# Mutations in a minibinder against the ribonuclease P protein component

The target was the ribonuclease P protein component from Bacteria candidate phyla.

Target sequence: MSFKKKPPTSPDVNRAIKRGVKHGNNCFAVFAVPCSDTNSLKPRLFTATISKKFIKKSVDRNLLKRRVRGIFAKNSALFEGKDVVVMARSGSSGLKTFKETEETLLSLFKLYGKTK

Starting binder sequence: DDDESPETIIYQIMAQLSLIDEMIDDLADENNPAYRAEIRRLERENDRLERRLDRIEAFARAGREREVYRQARELRRLIRDLYRRVDALWDRVF

Modelled complex:
């Protein structure tokens, strides 16, 4: 495991949070902004963000991150050409299953499909 | 650059600390004894910075926006320093 990819840089994340279109519920906040690299059509998920104050165990944070990544991948057509940040909020600690997580996150993702 | 709202600042800081926490977790998972003590020091610093964010959030809830901006400026400096240390270790390990 010597060649692990480094997570996305802070400037792209900060830009998505400052300039992006935001939608949120009690479990997640989603920010999506046109990709800074104009040559890229692939959506980039700068997943974040699961504060230790909401979900204390690393294994639980990693499970939620994996679920968010999977849900994003299934719906990435909504975000072509976009940089996306997903931030878990305090309500996310109550999400027990993939299906609950998916339903909650898709309620936000679908809002991006309505506008360009 | 435009001034950011307290809410935007808090989200940006949360994202930065979570990124750093993820990097530190990945470094720890390599279970390399050569770096174990350094990784523990980085973990403790990340935890310390999370507690500073808790205070900033308390200032925001209290309507003390000047304190939010003042404390966030210092916290961002500390986060940049922590990120540089973690980033350098990442390149040595991976």
């Amino acid at each position: 495991m010597s060649f692990k990819k480094k997570p996305p840089t802070s400037p792209d994340v900060n830009r998505a949070i400052k300039r992006g279109v935001k939608h949120g519920n009690n479990c997640f906040a989603v920010f999506a902004v046109p990709c800074s690299d104009t040559n890229s059509l692939k959506p980039r998920l700068f997943t974040a963000t699961i504060s230790k104050k909401f979900i204390k165990k690393s294994v639980d944070r990693n499970l939620l991150k994996r679920r968010v990544r999977g849900i994003f991948a299934k719906n990435s057509a909504l975000f072509e050409g976009k940089d996306v940040v997903v931030m878990a909020r305090s309500g996310s600690s109550g999400l027990k299953t993939f299906k609950e997580t998916e339903e909650t996150l898709l309620s936000l993702f679908k809002l991006y499909g309505k506008t360009k | 650059d435009d001034d950011e709202s307290p809410e935007t600042i808090i989200y940006q800081i949360m994202a930065q600390l979570s990124l750093i926490d993820e990097m530190i977790d990945d470094l720890a998972d390599e279970n390399n004894p050569a770096y174990r003590a350094e990784i523990r020091r980085l973990e403790r610093e990340n935890d310390r910075l999370e507690r500073r964010l808790d205070r900033i959030e308390a200032f925001a809830r209290a309507g003390r926006e000047r304190e939010v901006y003042r404390q966030a400026r210092e916290l961002r400096r500390l986060i940049r320093d922590l990120y540089r240390r973690v980033d350098a270790l990442w390149d040595r390990v991976f």

Every structure and binding outcome described here was computed rather than measured.

## Isoleucine in place of Glu7, proline in place of Asp21, tyrosine in place of Asp25

In the binder's first helix, Glu7 had formed a salt bridge with target Lys22, Asp21 with target Lys52 and Arg61, and Asp25 with Arg61. Asp25 had also hydrogen-bonded to target Ser58. Our model estimated that these mutations greatly diminished binding, and the starting design remained the template. The binder could not be placed reliably, so its new contacts were unknown. Losing these charges may have contributed, as may proline, which lacks the backbone hydrogen that a helix needs.

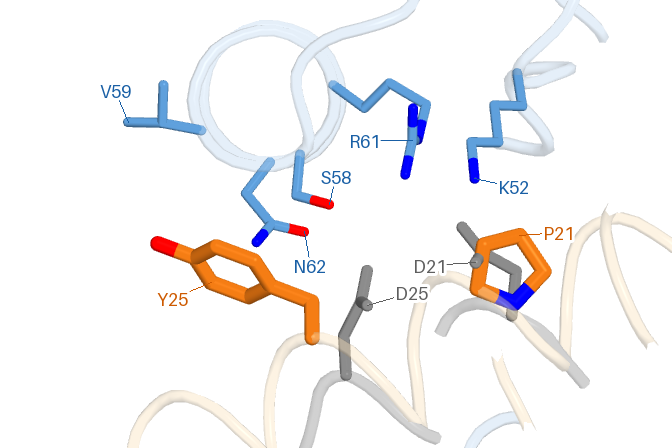
Tyrosine in place of Asp25 and proline in place of Asp21 near target Lys52, Ser58 and Arg61, with old side chains gray, new ones orange and target residues blue. Only one of the repeated predictions is pictured each time, with dashes for its possible hydrogen bonds; the discussion ignores those that don't recur across predictions.

## Tryptophan in place of Glu4, leucine in place of Ser18, valine in place of Leu19

Binder Glu4 had rested against target Lys18, and Leu19 against target Pro7. Ser18 had hydrogen-bonded to the backbone of target Ala48 and Ile50. In predicted binding, this design underperformed the template. Trp4 reached target Asn14, Ile17 and Lys18, and Leu18 covered target Ala48 through Ser51, but Val19 only grazed Pro7. The added bulk may not have repaid the lost hydrogen bonds.

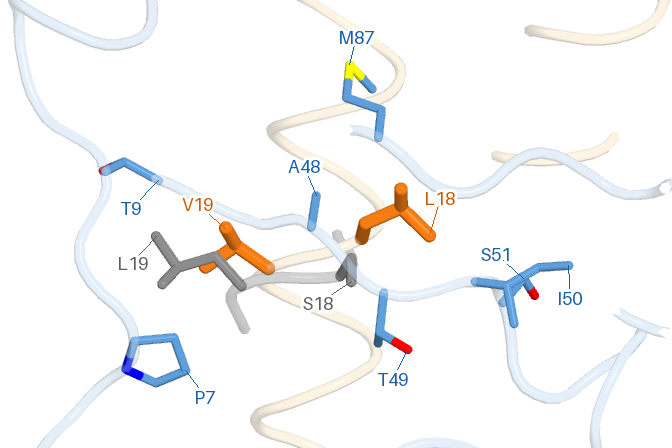
Leucine in place of Ser18 and valine in place of Leu19, near target Pro7 and Ala48 through Ser51.

## Leucine in place of Ala15, leucine in place of Glu57, glutamate in place of Asp87

Binder Ala15, in the first helix, had lightly brushed target Val13, Ile17, Thr49 and Met87. Glu57, in the second, had paired with target Lys53, and Asp87, in the third, with target Lys6. Together, the mutations likely disfavored complex formation by a wide margin. Glu87 kept its salt bridge, but Leu57 made no lasting contact. Leu15 pressed against Val13, Ile17 and Met87, while binder Gln12 lost its hydrogen bond to target Asn14, suggesting that leucine wedged the helix away.

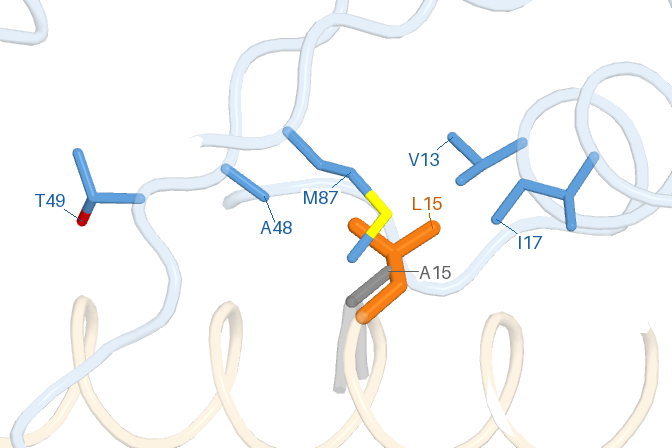
Leucine in place of Ala15, among target Val13, Ile17 and Met87.

## Leucine in place of Met23, valine in place of Glu30

Farther along the first helix, binder Met23 had lain against target Lys6 and Pro7, whereas Glu30 had no regular partner. When we introduced both mutations, predicted binding held about steady, and the template was kept. Leu23 retained only Pro7, and Val30 stayed free. Binder Asp25 lost its bridge to target Arg61, perhaps offset by a new contact between binder Glu50 and target Lys52.

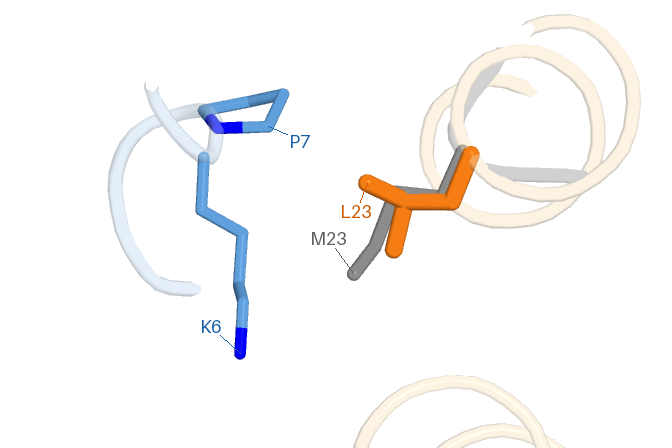
Leucine in place of Met23, beside target Lys6 and Pro7.

## Lysine in place of Tyr11, leucine in place of Asp25

Binder Tyr11 had spread across target Ile17, Lys22, Ala29, Phe31 and Met87, while Asp25 had engaged target Ser58 and Arg61. The computed verdict was an impaired binder. Lys11 kept Met87 but brought positive charge close to Lys22, whose salt bridge with binder Glu7 disappeared. Leu25 hardly reached the target. Both mutations probably suited this basic surface poorly.

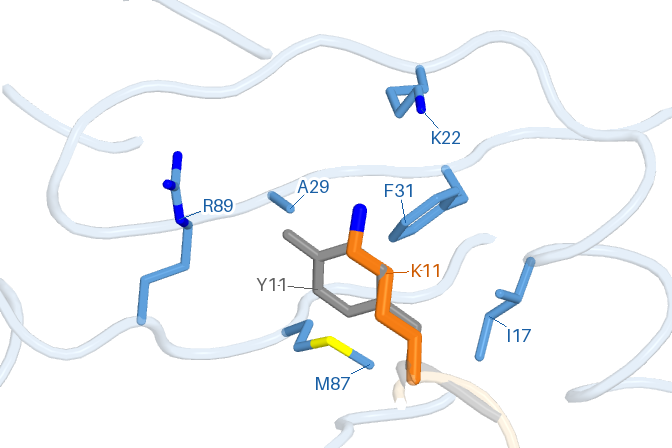
Lysine in place of Tyr11, near target Lys22, Phe31 and Met87.

## Aspartate in place of Glu22, arginine in place of Tyr83

Binder Glu22 had formed salt bridges with target Lys65 and Arg69, and Tyr83, in the third helix, had skimmed target Lys6. Our model estimated that the pair boosted binding, and this design became the template. Asp22 kept the Lys65 bridge, Arg83 hydrogen-bonded to the backbone of target Pro7, and binder Gln16 gained hydrogen bonds to target Ser10 and Asn14. These bonds plausibly outweighed the lost Arg69 bridge and another from binder Asp87 to Lys6, though neither mutation was tested alone.

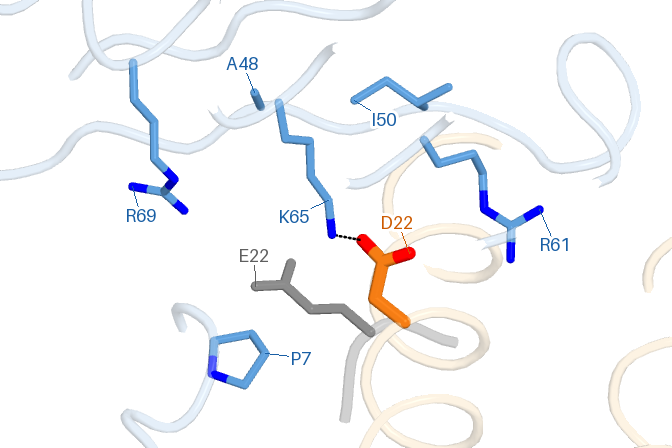
Aspartate in place of Glu22, near target Arg61, Lys65 and Arg69.

## Glutamine in place of Asp1, methionine in place of Asp22, leucine in place of Phe94

At the binder's ends, Asp1 had been free and Phe94 had leaned on target Ser2 and Lys4. Asp22 had paired with target Lys65. This design's modelled binding fell below the template's. Gln1 stayed free, Met22 touched target Ala48, Thr49 and Lys65 without a charge pair, and Leu94 scarcely met Lys4. Losing either the salt bridge or the aromatic ring could have been responsible.

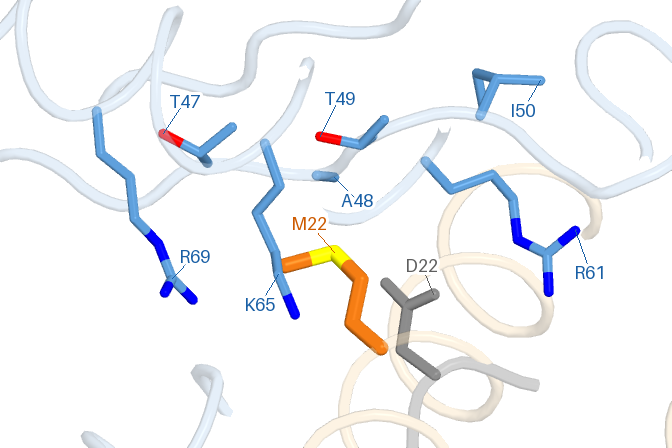
Methionine in place of Asp22, near target Ala48, Thr49 and Lys65.

## Tryptophan in place of Tyr11, glutamate in place of Gln12

Binder Tyr11 had covered the patch around target Phe31. Gln12 had touched target Asn14 and Ile17 and hydrogen-bonded to the Asn14 backbone. These mutations were predicted to disfavor complex formation strongly. Trp11 gained target Arg89 but left Ile17 and Lys22. Glu12 stayed against Asn14 and Ile17 without the hydrogen bond, probably because a carboxylate cannot donate one as an amide can.

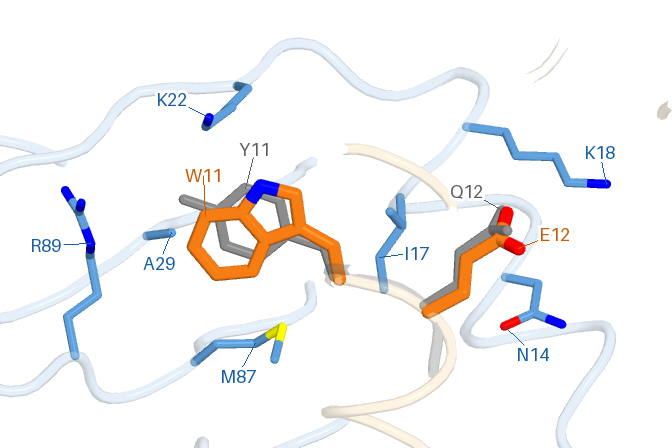
Tryptophan in place of Tyr11 and glutamate in place of Gln12, near target Asn14, Ile17, Lys22 and Met87.

## Leucine in place of Gln16, aspartate in place of Glu50

Binder Gln16 had hydrogen-bonded to target Ser10 and Asn14, while Glu50, in the second helix, had only brushed target Ser51 and Lys53. With both mutations introduced, we saw looser predicted binding. Leu16 lay against target Ser10 and Val13, and Asp50 grazed target Lys52. Leucine's inability to hydrogen-bond was the likelier cause.

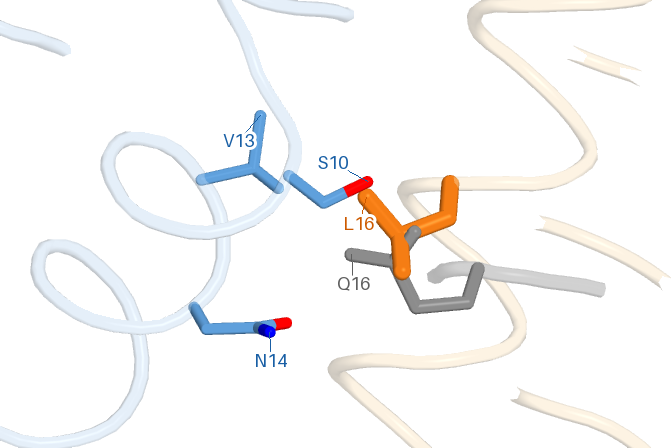
Leucine in place of Gln16, beside target Ser10, Val13 and Asn14.

## Leucine in place of Ala15, tyrosine in place of Asp54

Binder Ala15 had sat against target Met87, and Asp54, in the second helix, had paired with target Lys53. The modelled verdict was a severely impaired binder. Tyr54 traded the salt bridge for a hydrogen bond to target Ser51, and Leu15 pushed among target Val13, Ile17, Ala48 and Val85. A second large decline with Leu15 suggested crowding, although both designs had also removed a partner of Lys53.

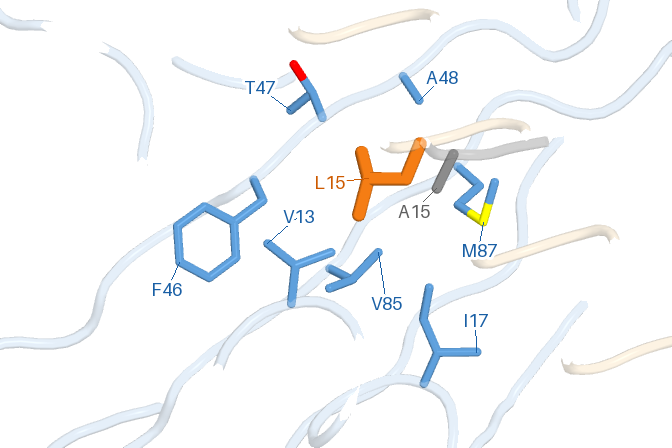
Leucine in place of Ala15, among target Val13, Ile17, Ala48 and Val85.

## Phenylalanine in place of Tyr11, methionine in place of Gln12, histidine in place of Gln16

Binder Tyr11 had spanned the patch from target Ile17 to Met87, and the glutamines had hydrogen-bonded to target Asn14, with Gln16 also bonding to target Ser10. Our model estimated that the mutations diminished binding. Phe11 kept only target Phe31 and Met87, Met12 made no hydrogen bond, and His16 bonded to Asn14 alone. The thinner polar network probably contributed.

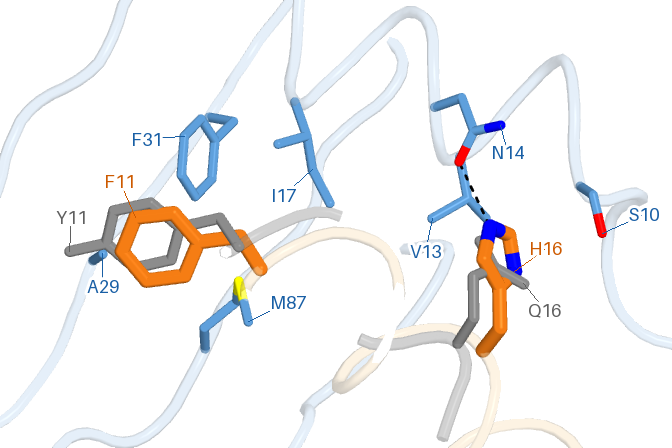
Phenylalanine in place of Tyr11 and histidine in place of Gln16, near target Ser10, Asn14, Phe31 and Met87.

## Valine in place of Gln12, alanine in place of Leu19, tryptophan in place of Glu30

Binder Gln12 had bonded to the backbone of target Asn14, Leu19 had rested on target Thr49, and Glu30 had skimmed target Ser2. This design trailed the template in computed binding. Val12 touched only target Ile17, Ala19 met target Pro7, and Trp30 found no partner. Binder Gln16 also lost hydrogen bonds to target Ser10 and Asn14, again implicating that network.

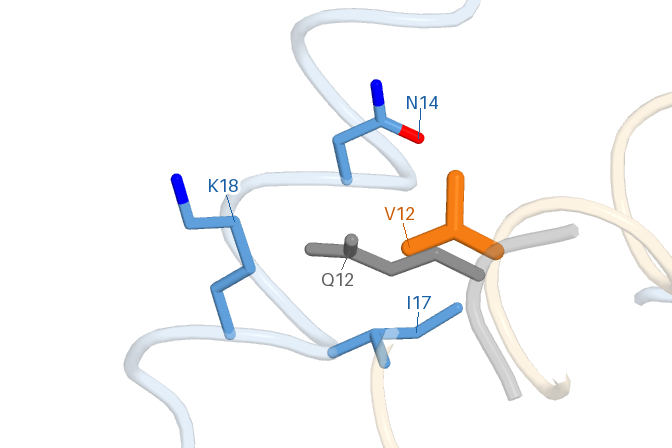
Valine in place of Gln12, near target Asn14, Ile17 and Lys18.

## Histidine in place of Asp87

In the template, binder Asp87 had made only faint contact with target Lys6. This single mutation likely disfavored complex formation. His87 was similarly marginal, while binder Met23 lost Lys6 and Leu19 lost target Thr49. The local contact explained little, but removing negative charge may have weakened attraction to the target's lysine-rich N-terminal stretch.

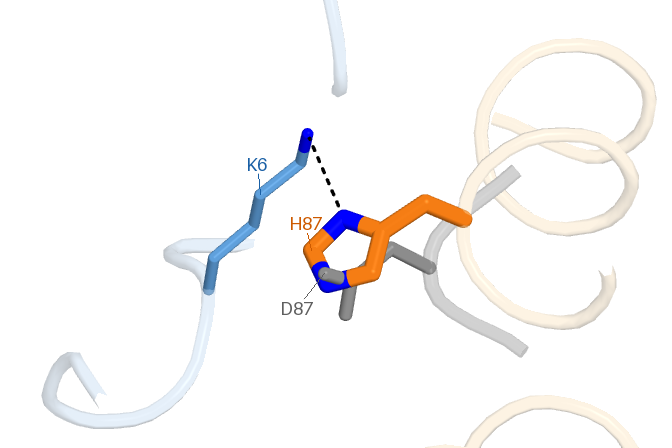
Histidine in place of Asp87, beside target Lys6.

## Alanine in place of Gln12, methionine in place of Ala15, asparagine in place of Asp26

Binder Gln12 had engaged target Asn14 and Ile17, Ala15 had touched target Met87, and Asp26 had lain against target Lys4. When we introduced these mutations, predicted binding became much looser. Asn26 hydrogen-bonded to Lys4, but Ala12 hardly reached Ile17, and Met15 extended to target Val13, Thr47 and Ala48. Binder Gln16 lost hydrogen bonds as well. Crowding at position 15 was again plausible, this time with the Lys53 partners unmutated.

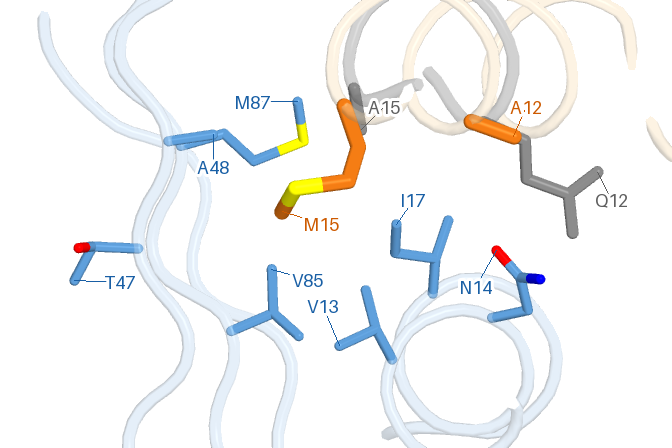
Methionine in place of Ala15 and alanine in place of Gln12, near target Val13, Asn14, Ile17 and Ala48.

## Aspartate in place of Tyr11, aspartate in place of Glu43, leucine in place of Glu50

Binder Tyr11 had lain across target Ile17, Lys22, Ala29, Phe31 and Met87. In the second helix, Glu43 had been unengaged and Glu50 had brushed target Ser51 and Lys53. The predicted verdict was an improved binder, which became the template. Asp11 formed a salt bridge with Lys22 while retaining Phe31 and Met87, Asp43 paired with target Lys52, and Leu50 lay against Lys52 and Lys53. Better charge matching probably helped, consistent with the earlier decline with Lys11, but no mutation could be credited alone.

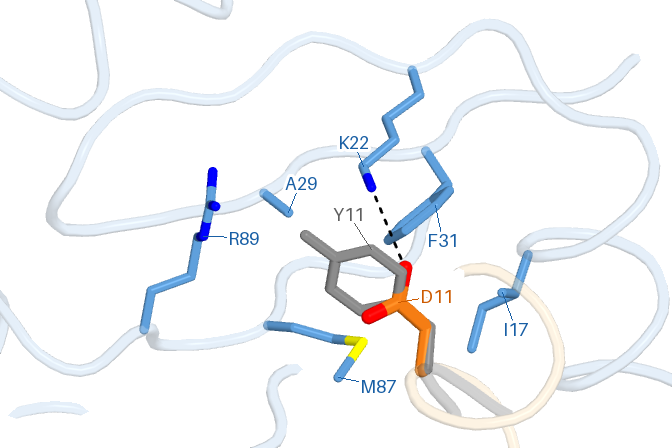
Aspartate in place of Tyr11, near target Lys22, Phe31 and Met87.

## Asparagine in place of Asp2, glutamate in place of Asp26

Binder Asp2, in the opening loop, had grazed target Lys18, and Asp26 had rested against target Lys4. Our model estimated that the mutations left binding about the same, so the template stood. Asn2 remained marginal, and Glu26 formed a salt bridge with Lys4. Such a peripheral pair may have added little, or been offset by the charge lost at position 2.

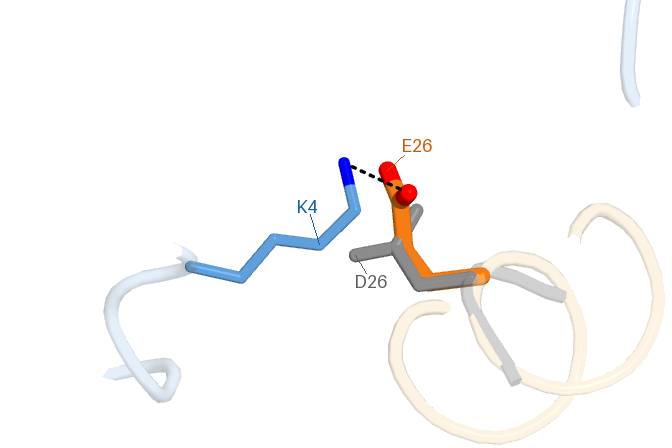
Glutamate in place of Asp26, beside target Lys4.

## Glutamate in place of Asp21, alanine in place of Asp26, valine in place of Trp90

Binder Asp21 had paired with target Lys52 and Arg61. Asp26 had touched target Lys4, and Trp90, in the third helix, had covered target Lys4 and Lys6. This design underperformed the template in predicted binding. Glu21 exchanged its salt bridges for hydrogen bonds to target Ser51 and the Lys52 backbone. Ala26 only skimmed target Phe3, Val90 lost contact, and binder Arg83 lost its bonds to the backbone of target Pro7 and Pro8. A weaker hold on the target's N-terminal stretch was the likely reason.

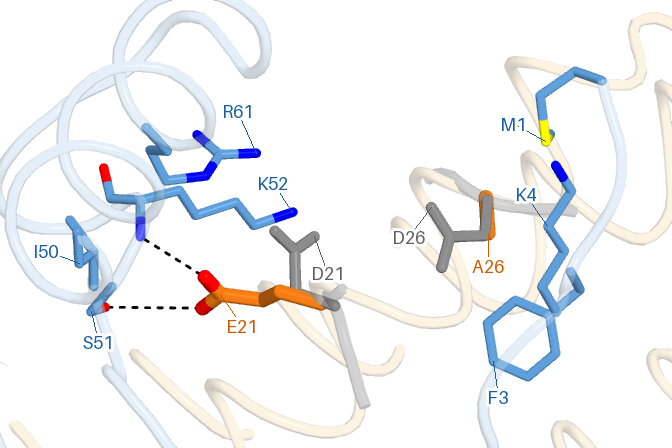
Glutamate in place of Asp21 and alanine in place of Asp26, near target Phe3, Lys4, Ser51, Lys52 and Arg61.

## Glutamine in place of Asp21

Binder Asp21 had lain against target Lys52, forming salt bridges with it and with target Arg61. This mutation likely favored complex formation, and it was carried forward. Gln21 kept the Lys52 contact without either bridge, binder Asp25 settled against target Ser58, and Leu50 left Lys52. The contacts did not readily explain the gain. With binder Asp43 and Asp47 serving Lys52 and Asp25 serving Arg61, a neutral amide may have eased repulsion among clustered acids.

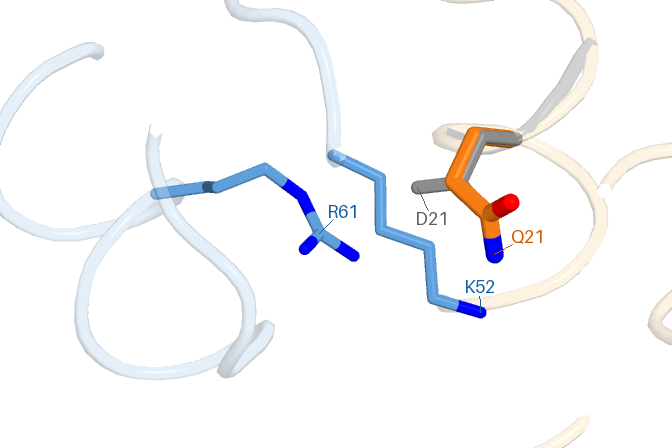
Glutamine in place of Asp21, near target Lys52 and Arg61.

## The final design

The best design carried Asp11, Gln21, Asp22, Asp43, Leu50 and Arg83. It was predicted to bind far better than the starting design, with a confidently modelled interface.

Final binder sequence: DDDESPETIIDQIMAQLSLIQDMIDDLADENNPAYRAEIRRLDRENDRLLRRLDRIEAFARAGREREVYRQARELRRLIRDLRRRVDALWDRVF

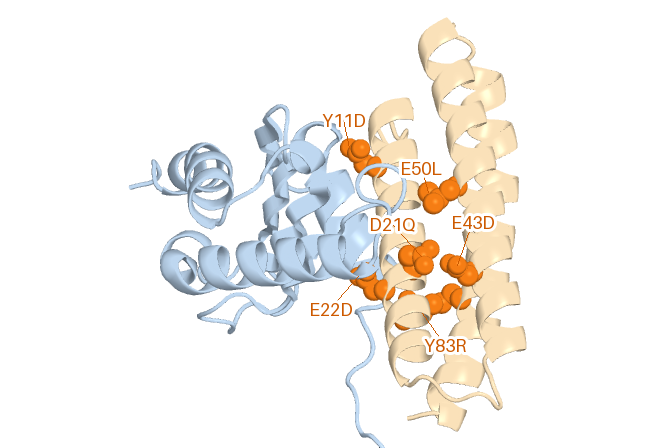
The final complex, with the target pale blue, the binder pale orange and side chains that differ from the start as orange spheres.

## What the predictions favored

The predictions favored acids placed opposite the target's basic residues. Binder Glu7 and Asp11 met target Lys22, Asp22 met Lys65, and Asp25 met Arg61. Binder Asp43 and Asp47 served target Lys52, Asp54 and Glu57 served Lys53, and Asp87 and Asp91 served Lys6. Position 21 was the exception, where neutral glutamine was preferred in the final context.

Along the first helix, the favored designs kept hydrogen-bonding glutamines at positions 12 and 16 near target Ser10 and Asn14, and small residues at 15 and 18. Hydrophobic Met14 lay on target Phe54 and Met87, and Leu19 and Met23 on Pro7. The target's N-terminal stretch was also held by binder Arg83, through a backbone hydrogen bond, and by the aromatic rings of Trp90 and Phe94.

Since most mutations were tested in groups, the warnings were less certain for individual positions. The predictions argued against bulk at position 15, positive charge at 11, proline within the first helix, replacement of Gln12 or Gln16, removal of the acid at 87, and smaller side chains at 90 or 94.